Student: The target is a gp53-like domain-containing protein from the Enterobacter cloacae complex, possibly just one domain of it.

Target sequence: MYFLSTAYVGLEEVIKLKPAEGAQDVDGWLAVPTKDGKKLIVQWGRIRVDYSGEHSAYAVLGGSVSKYIGERNFPITFPNSVINIITSSNDVINTYIASAYPYSAGKFTWSLHSTTAYVSSSGGGNSFCWFAIGY

Starting minibinder, 75 residues: MTRSQRRMIGDMIAMLRFAVDAAKRRDGEEVTEDSLEEFLRENPDALELLVSAVREPIQIPDITVEEFFELVRRN

The predicted pose of the binder on its target:
Amino acid sequence: MYFLSTAYVGLEEVIKLKPAEGAQDVDGWLAVPTKDGKKLIVQWGRIRVDYSGEHSAYAVLGGSVSKYIGERNFPITFPNSVINIITSSNDVINTYIASAYPYSAGKFTWSLHSTTAYVSSSGGGNSFCWFAIGY
Amino acid sequence: MTRSQRRMIGDMIAMLRFAVDAAKRRDGEEVTEDSLEEFLRENPDALELLVSAVREPIQIPDITVEEFFELVRRN
Repeated sequence: MYFLSTAYVGLEEVIKLKPAEGAQDVDGWLAVPTKDGKKLIVQWGRIRVDYSGEHSAYAVLGGSVSKYIGERNFPITFPNSVINIITSSNDVINTYIASAYPYSAGKFTWSLHSTTAYVSSSGGGNSFCWFAIGY
Repeated sequence: MTRSQRRMIGDMIAMLRFAVDAAKRRDGEEVTEDSLEEFLRENPDALELLVSAVREPIQIPDITVEEFFELVRRN
């Protein structure tokens, strides 16, 4: 099979078929290709924290804060390195702060902090989104 | 959309813009304010994927591809 014949007929389609790759399952990812064969990869997801789960607490001025921690695997392992990870609340009314720290190219640790008063009154849990970028 | 949802979409778009801009810089290309929009126009499957990410983790199930694209333009 001659590449030149295929190239003439399918050149635009081959160029169009070298697009970004990705998937959306429970969590998702998108790889942005570069000419050097490396990729810029964005990954994202959502984590639900059940307030009945294991946690710690610490004192603050005027009360206490409940702290939840855990880990999450990335949908795919970054081939080289994590550049950054951010968290974002998807609850309209909340008093919590979520954060994440890349443990490795394959997983990250997260924490959620909320006042113990809110945790006690909410009765369930809260969720947060996370977004990571790397290569 | 709620204020929380608007912030989450803005955060996602900023992260995507960073990724597209970084990829263009790695390729030695000029980065402009239109780079993310251009990428999405050139990669319609990626656009559809990102809309599904808004529907699932950000929980805006009714968002359309057109509405998401407009948010990209404004952010």

Where is the site?

Tutor: Mostly on the target's strands and neighboring loops, which the binder meets chiefly through its first and third helices. Every structure and outcome here is computed, and none is measured. Each step tests one replacement in the binder against the baseline, the best design so far.

Student: What does M12F do in helix 1?

Tutor: It brings a large predicted loss. Phe12 lies against target Phe131 as Met12 does, but binder Ser4 loses its hydrogen bond to the target's Asp91 backbone, and binder Asp11 leaves target Ile86. The rigid ring may fit less easily than flexible methionine.

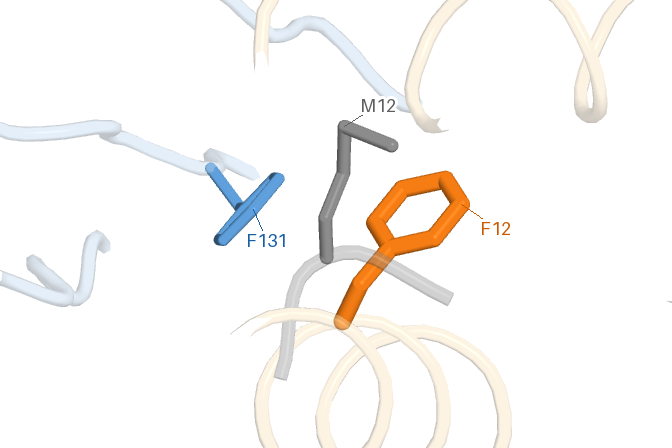
M12F beside target Phe131, with the old side chain gray, the new one orange and target residues blue. Dashes in these pictures mark polar contacts in a single prediction; the text follows the consensus of the predictions, so the two can differ.

Student: And D11L, next door?

Tutor: A large predicted loss, with no reliable placement of the binder. Asp11 rests on target Ile86 and hydrogen-bonds to target Ser88. Leucine is similar in size, but its side chain cannot make that bond.

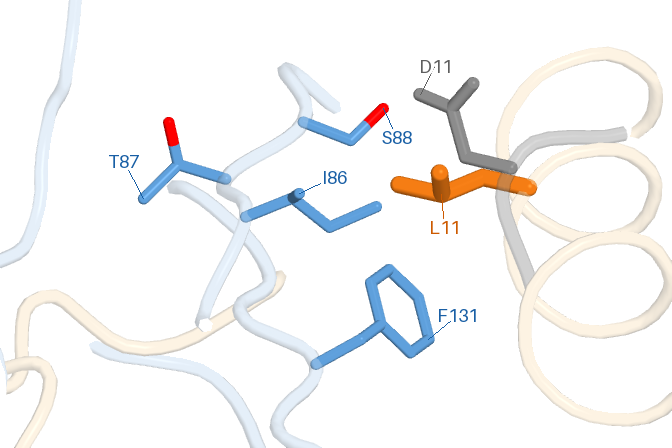
D11L laid onto the baseline pose, with target Ile86, Ser88 and Phe131.

Student: What about D11S, which stays polar?

Tutor: The predicted loss is large here too. Ser11 touches target Phe131 instead of Ile86 and Ser88, and the binder shifts. Polarity alone seems insufficient, so aspartate's reach or charge probably matters.

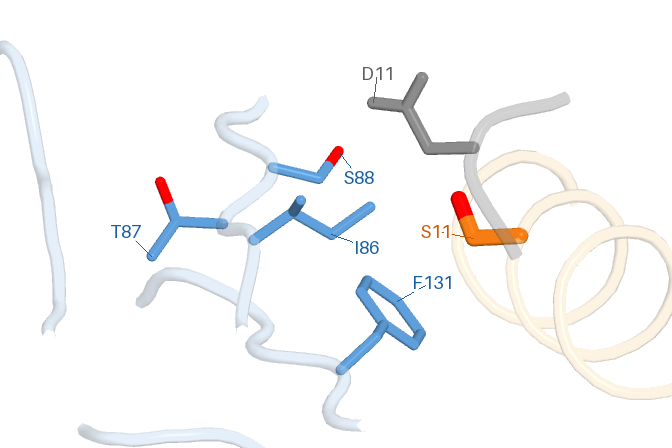
D11S with target Ile86, Ser88 and Phe131.

Student: How does R26I fare, further along helix 1?

Tutor: It gives a large predicted loss. Arg26 contacts target Thr34, Asp36 and Leu40, while the shorter Ile26 keeps only Thr34. Far away, binder Met8 also leaves target Ser88 and Ser89, suggesting that the helix sits differently in this design.

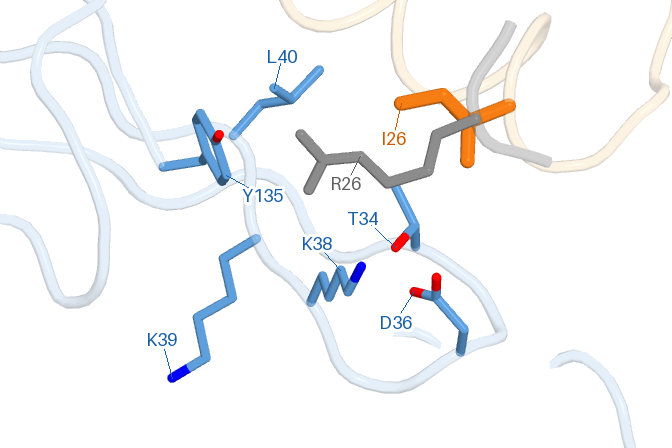
R26I with target Thr34, Asp36 and Leu40.

Student: What happens with A23E?

Tutor: A large predicted loss, and no convincing complex emerges. Binder Ala23 nestles against target Val32 and Leu40. Glutamate would push a longer, charged group toward that nonpolar patch, probably at the cost of its surrounding water.

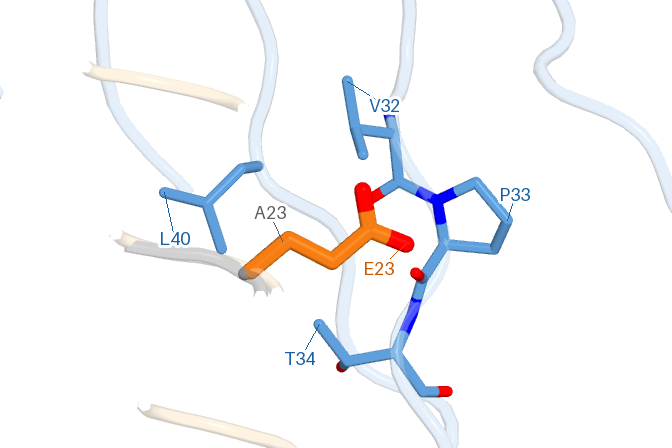
A23E laid onto the baseline pose, with target Val32, Thr34 and Leu40.

Student: And A46N, in helix 3?

Tutor: That comes out as a large predicted loss. Ala46 sits on target Leu30, whereas Asn46 meets target Val32 in a shifted pose. The larger, polar amide may not fit where a methyl group does.

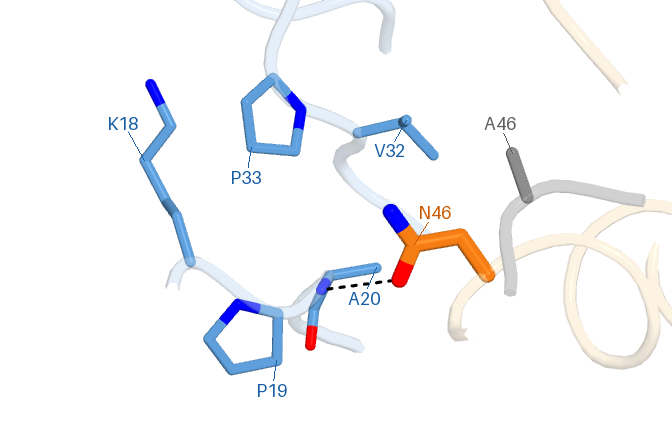
A46N with target Ala20, Val32 and Pro33, the old binder laid onto the new pose.

Student: Does L49M change anything?

Tutor: Yes, it causes a large predicted loss. Binder Leu49 spans target Gly22, Ala23, Gln24, Leu30 and Trp44. Met49 keeps Gly22 and Leu30 and reaches Glu21, but gives up the rest. Both are hydrophobic, so leucine's branched shape is probably what suits this spot.

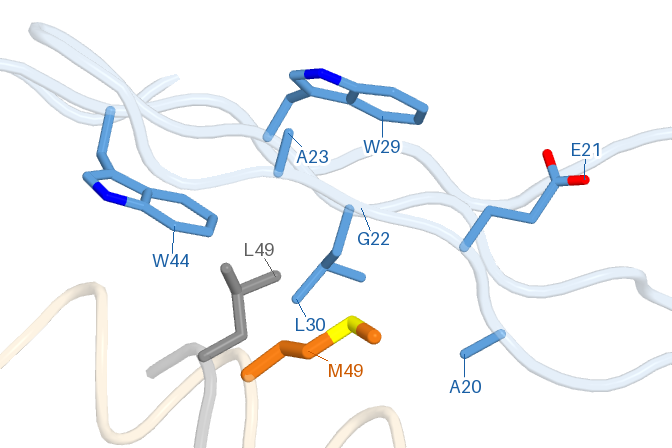
L49M with target Glu21, Gly22, Leu30 and Trp44.

Student: Back in helix 1, what about M15W?

Tutor: The result is a large predicted loss. Met15 lies across target Ile86, Phe131 and Ile133. Trp15 keeps only Ile133 of these, reaching target Ile83 and Asn84 as the binder moves. The indole seems too bulky for methionine's place. The original design is still the baseline.

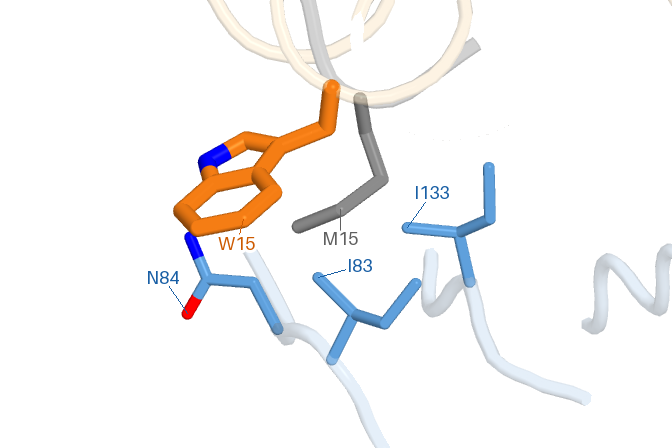
M15W with target Ile83, Asn84 and Ile133, the old binder laid onto the new pose.

Student: What does P57T do in helix 3?

Tutor: It yields a predicted gain and becomes the baseline. Pro57 only grazes the target. Thr57 hydrogen-bonds to target Gln24, fits against Trp44 and Gly45, and makes a backbone hydrogen bond to Arg46. Threonine offers a hydroxyl and a backbone NH, both absent in proline, which plausibly outweighs the contact lost between binder Ala19 and target Ile133.

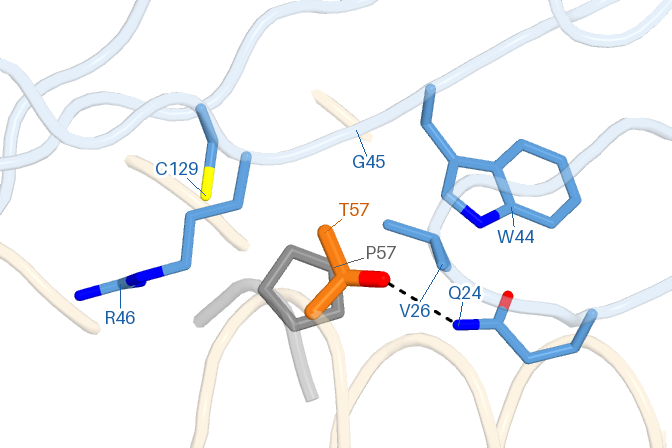
P57T with target Gln24, Trp44, Gly45 and Arg46.

Student: With Thr57 in place, how does R7S do?

Tutor: There is no real predicted change, so the baseline stays. Arg7, in helix 1, hydrogen-bonds to the side chain and backbone of target Ser89, while Ser7 just brushes target Ser88. Those bonds appear dispensable, perhaps because water can replace them.

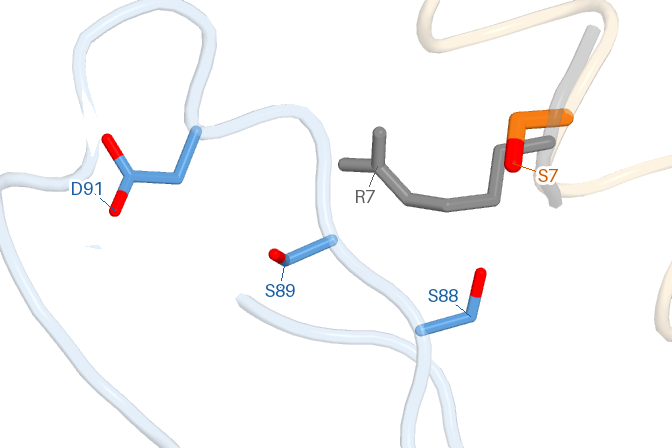
R7S with target Ser88, Ser89 and Asp91.

Student: And L16K, in the same helix?

Tutor: A large predicted loss, leaving the binder without a dependable pose. Leu16 rests on target Val42, and lysine would bring a charge to that hydrophobic contact, which is likely costly.

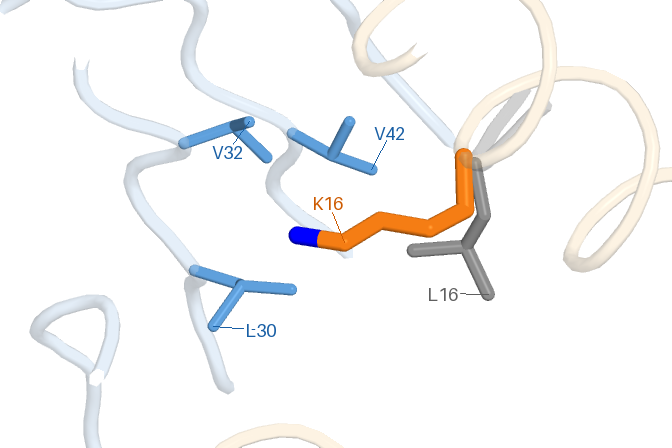
L16K laid onto the baseline pose, with target Leu30, Val32 and Val42.

Student: What about A53N in helix 3?

Tutor: The prediction is essentially unchanged, and Ala53 stays. Either residue lies against target Trp44, so there seems to be room for an amide. Elsewhere, the helix picks up contacts with target Met1 and Phe3, while binder Asn43 loses its hydrogen bond to the target's Ala20 backbone.

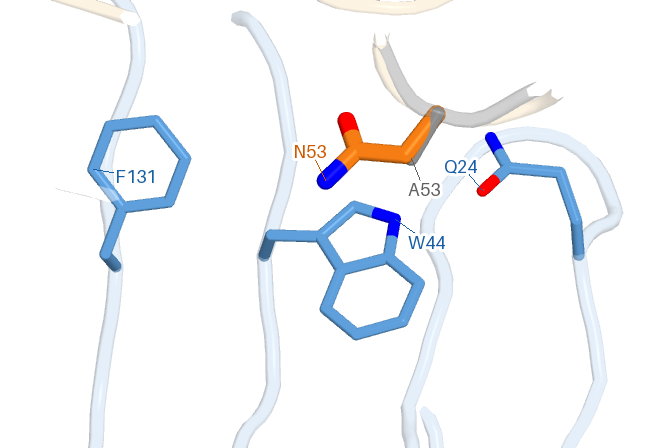
A53N with target Gln24, Trp44 and Phe131.

Student: How does A23Y turn out?

Tutor: As a predicted loss. In this baseline, binder Ala23 only skims target Val32, Pro33, Thr34 and Leu40. Tyr23 presses against the first three, but the bond from binder Asn43 to target Ala20 disappears. Taken with glutamate, this suggests the position prefers a small side chain, even when a larger one adds contact.

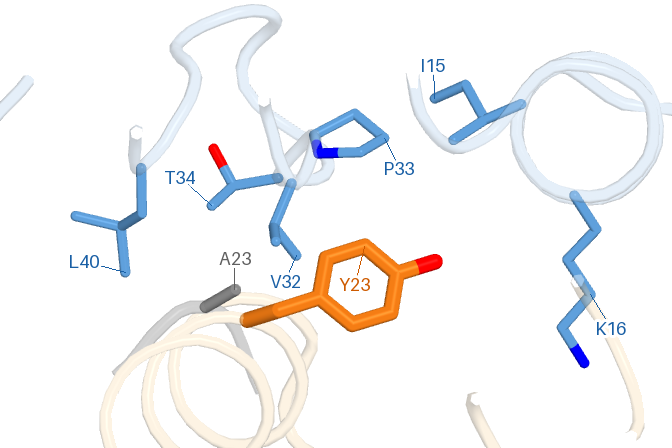
A23Y with target Val32, Pro33, Thr34 and Leu40.

Student: What does R26I do now that Thr57 is present?

Tutor: This time it is a predicted gain, and it joins the baseline. Here Arg26 touches target Thr34 and forms a salt bridge with Asp36, but also sits near the positive Lys38. Ile26 keeps Thr34 and sheds both attraction and repulsion, while binder Glu56 gains a hydrogen bond to target Gln24. Perhaps Thr57 steadies the binder enough to make that trade worthwhile, though the contacts don't fully explain the reversal.

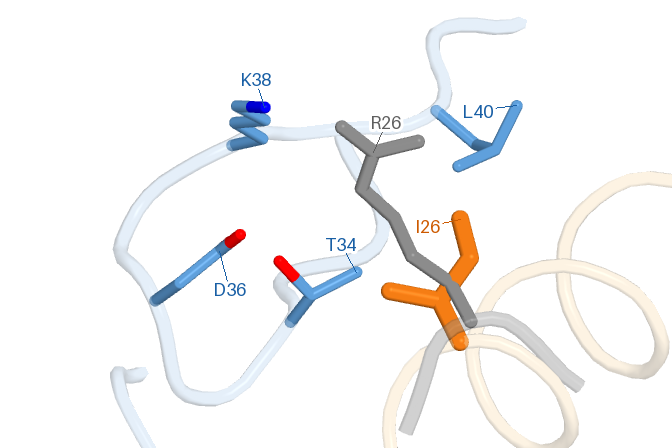
R26I with target Thr34, Asp36, Lys38 and Leu40.

Student: From there, what about L50G in helix 3?

Tutor: It is neutral in the predictions and isn't kept. Leu50 contacts target Leu30 and Trp44, while Gly50 makes no lasting contact. Binder Arg7 gains a bond to the target's Ser89 backbone, but other contacts go too, so why this is tolerated is unclear.

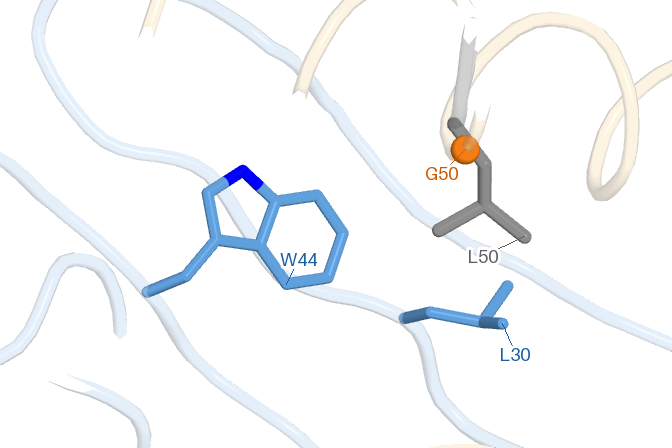
L50G with target Leu30 and Trp44.

Student: And L16F?

Tutor: No clear predicted gain or loss, so Leu16 remains. Phe16 keeps target Val42 and adds Leu30 and Trp44, but binder Leu50 loses those same partners, so the packing may simply be redistributed. Set beside lysine, this suggests that being hydrophobic matters more here than exact size.

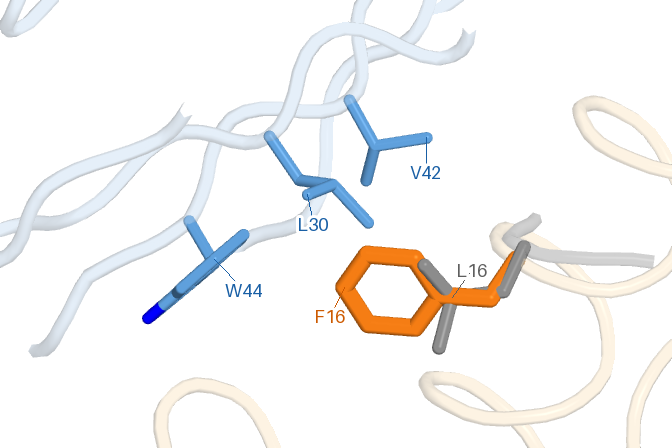
L16F with target Leu30, Val42 and Trp44.

Student: What does E42P do in helix 2?

Tutor: It leaves the prediction about level and isn't carried forward. Glu42 hardly reaches target Ala7, and Pro42 has no steady partner. Binder Ala46 loses touch with target Leu30, but position 42 itself seems peripheral.

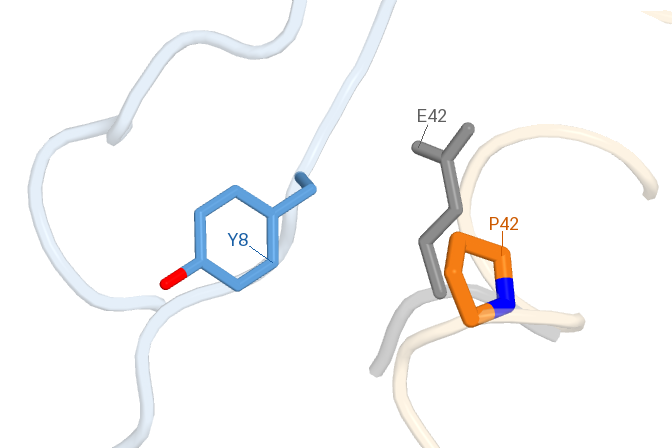
E42P with target Tyr8.

Student: And E56M in helix 3?

Tutor: Little changes in the prediction, so Glu56 stays. Its hydrogen bond to target Gln24 gives way to methionine resting on the same residue, and binder Leu49 gains contact with target Leu30. Either kind of contact with Gln24 appears acceptable.

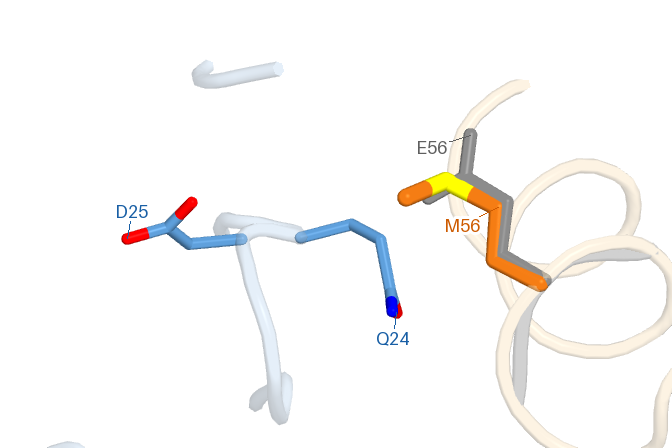
E56M with target Gln24 and Asp25.

Student: Which design is best overall?

Tutor: The one carrying P57T and R26I, a large predicted gain over the start, with a confidently modelled interface.

Its sequence: MTRSQRRMIGDMIAMLRFAVDAAKRIDGEEVTEDSLEEFLRENPDALELLVSAVRETIQIPDITVEEFFELVRRN

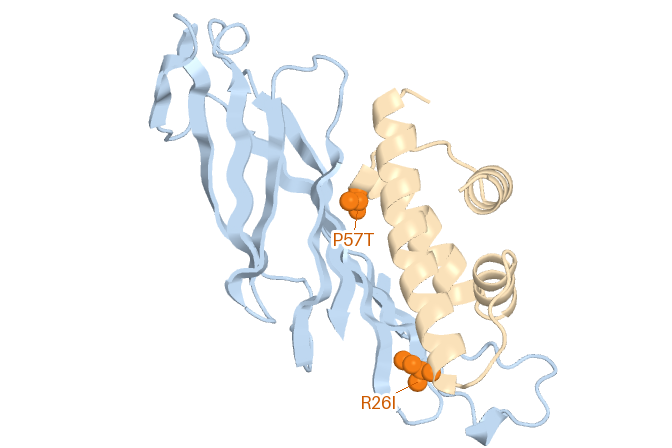
The whole final complex, with the target pale blue, the binder pale orange and the side chains that differ from the start as orange spheres.

Student: So what does this target want from a binder?

Tutor: The predictions favor well-fitted hydrophobic side chains, supported by particular hydrogen bonds. In helix 1, that means flexible Met12 and Met15 against target Phe131, with Met15 also covering Ile86 and Ile133. They also favor leucine or phenylalanine at 16 on target Val42, and Asp11 bonding to target Ser88. In helix 3, they favor small Ala46 on target Leu30, branched Leu49 across target Gly22 to Gln24 and Trp44, and Thr57 bonding to target Gln24 and Arg46. Isoleucine at 26, on target Thr34, is favored only with Thr57 present.

Binder positions 7, 42, 50, 53 and 56 each tolerate the replacement tried. The predictions argue against aromatic bulk at 12, 15 and 23, lysine at 16, glutamate at 23, asparagine at 46, methionine at 49, and trading Asp11 for leucine or serine.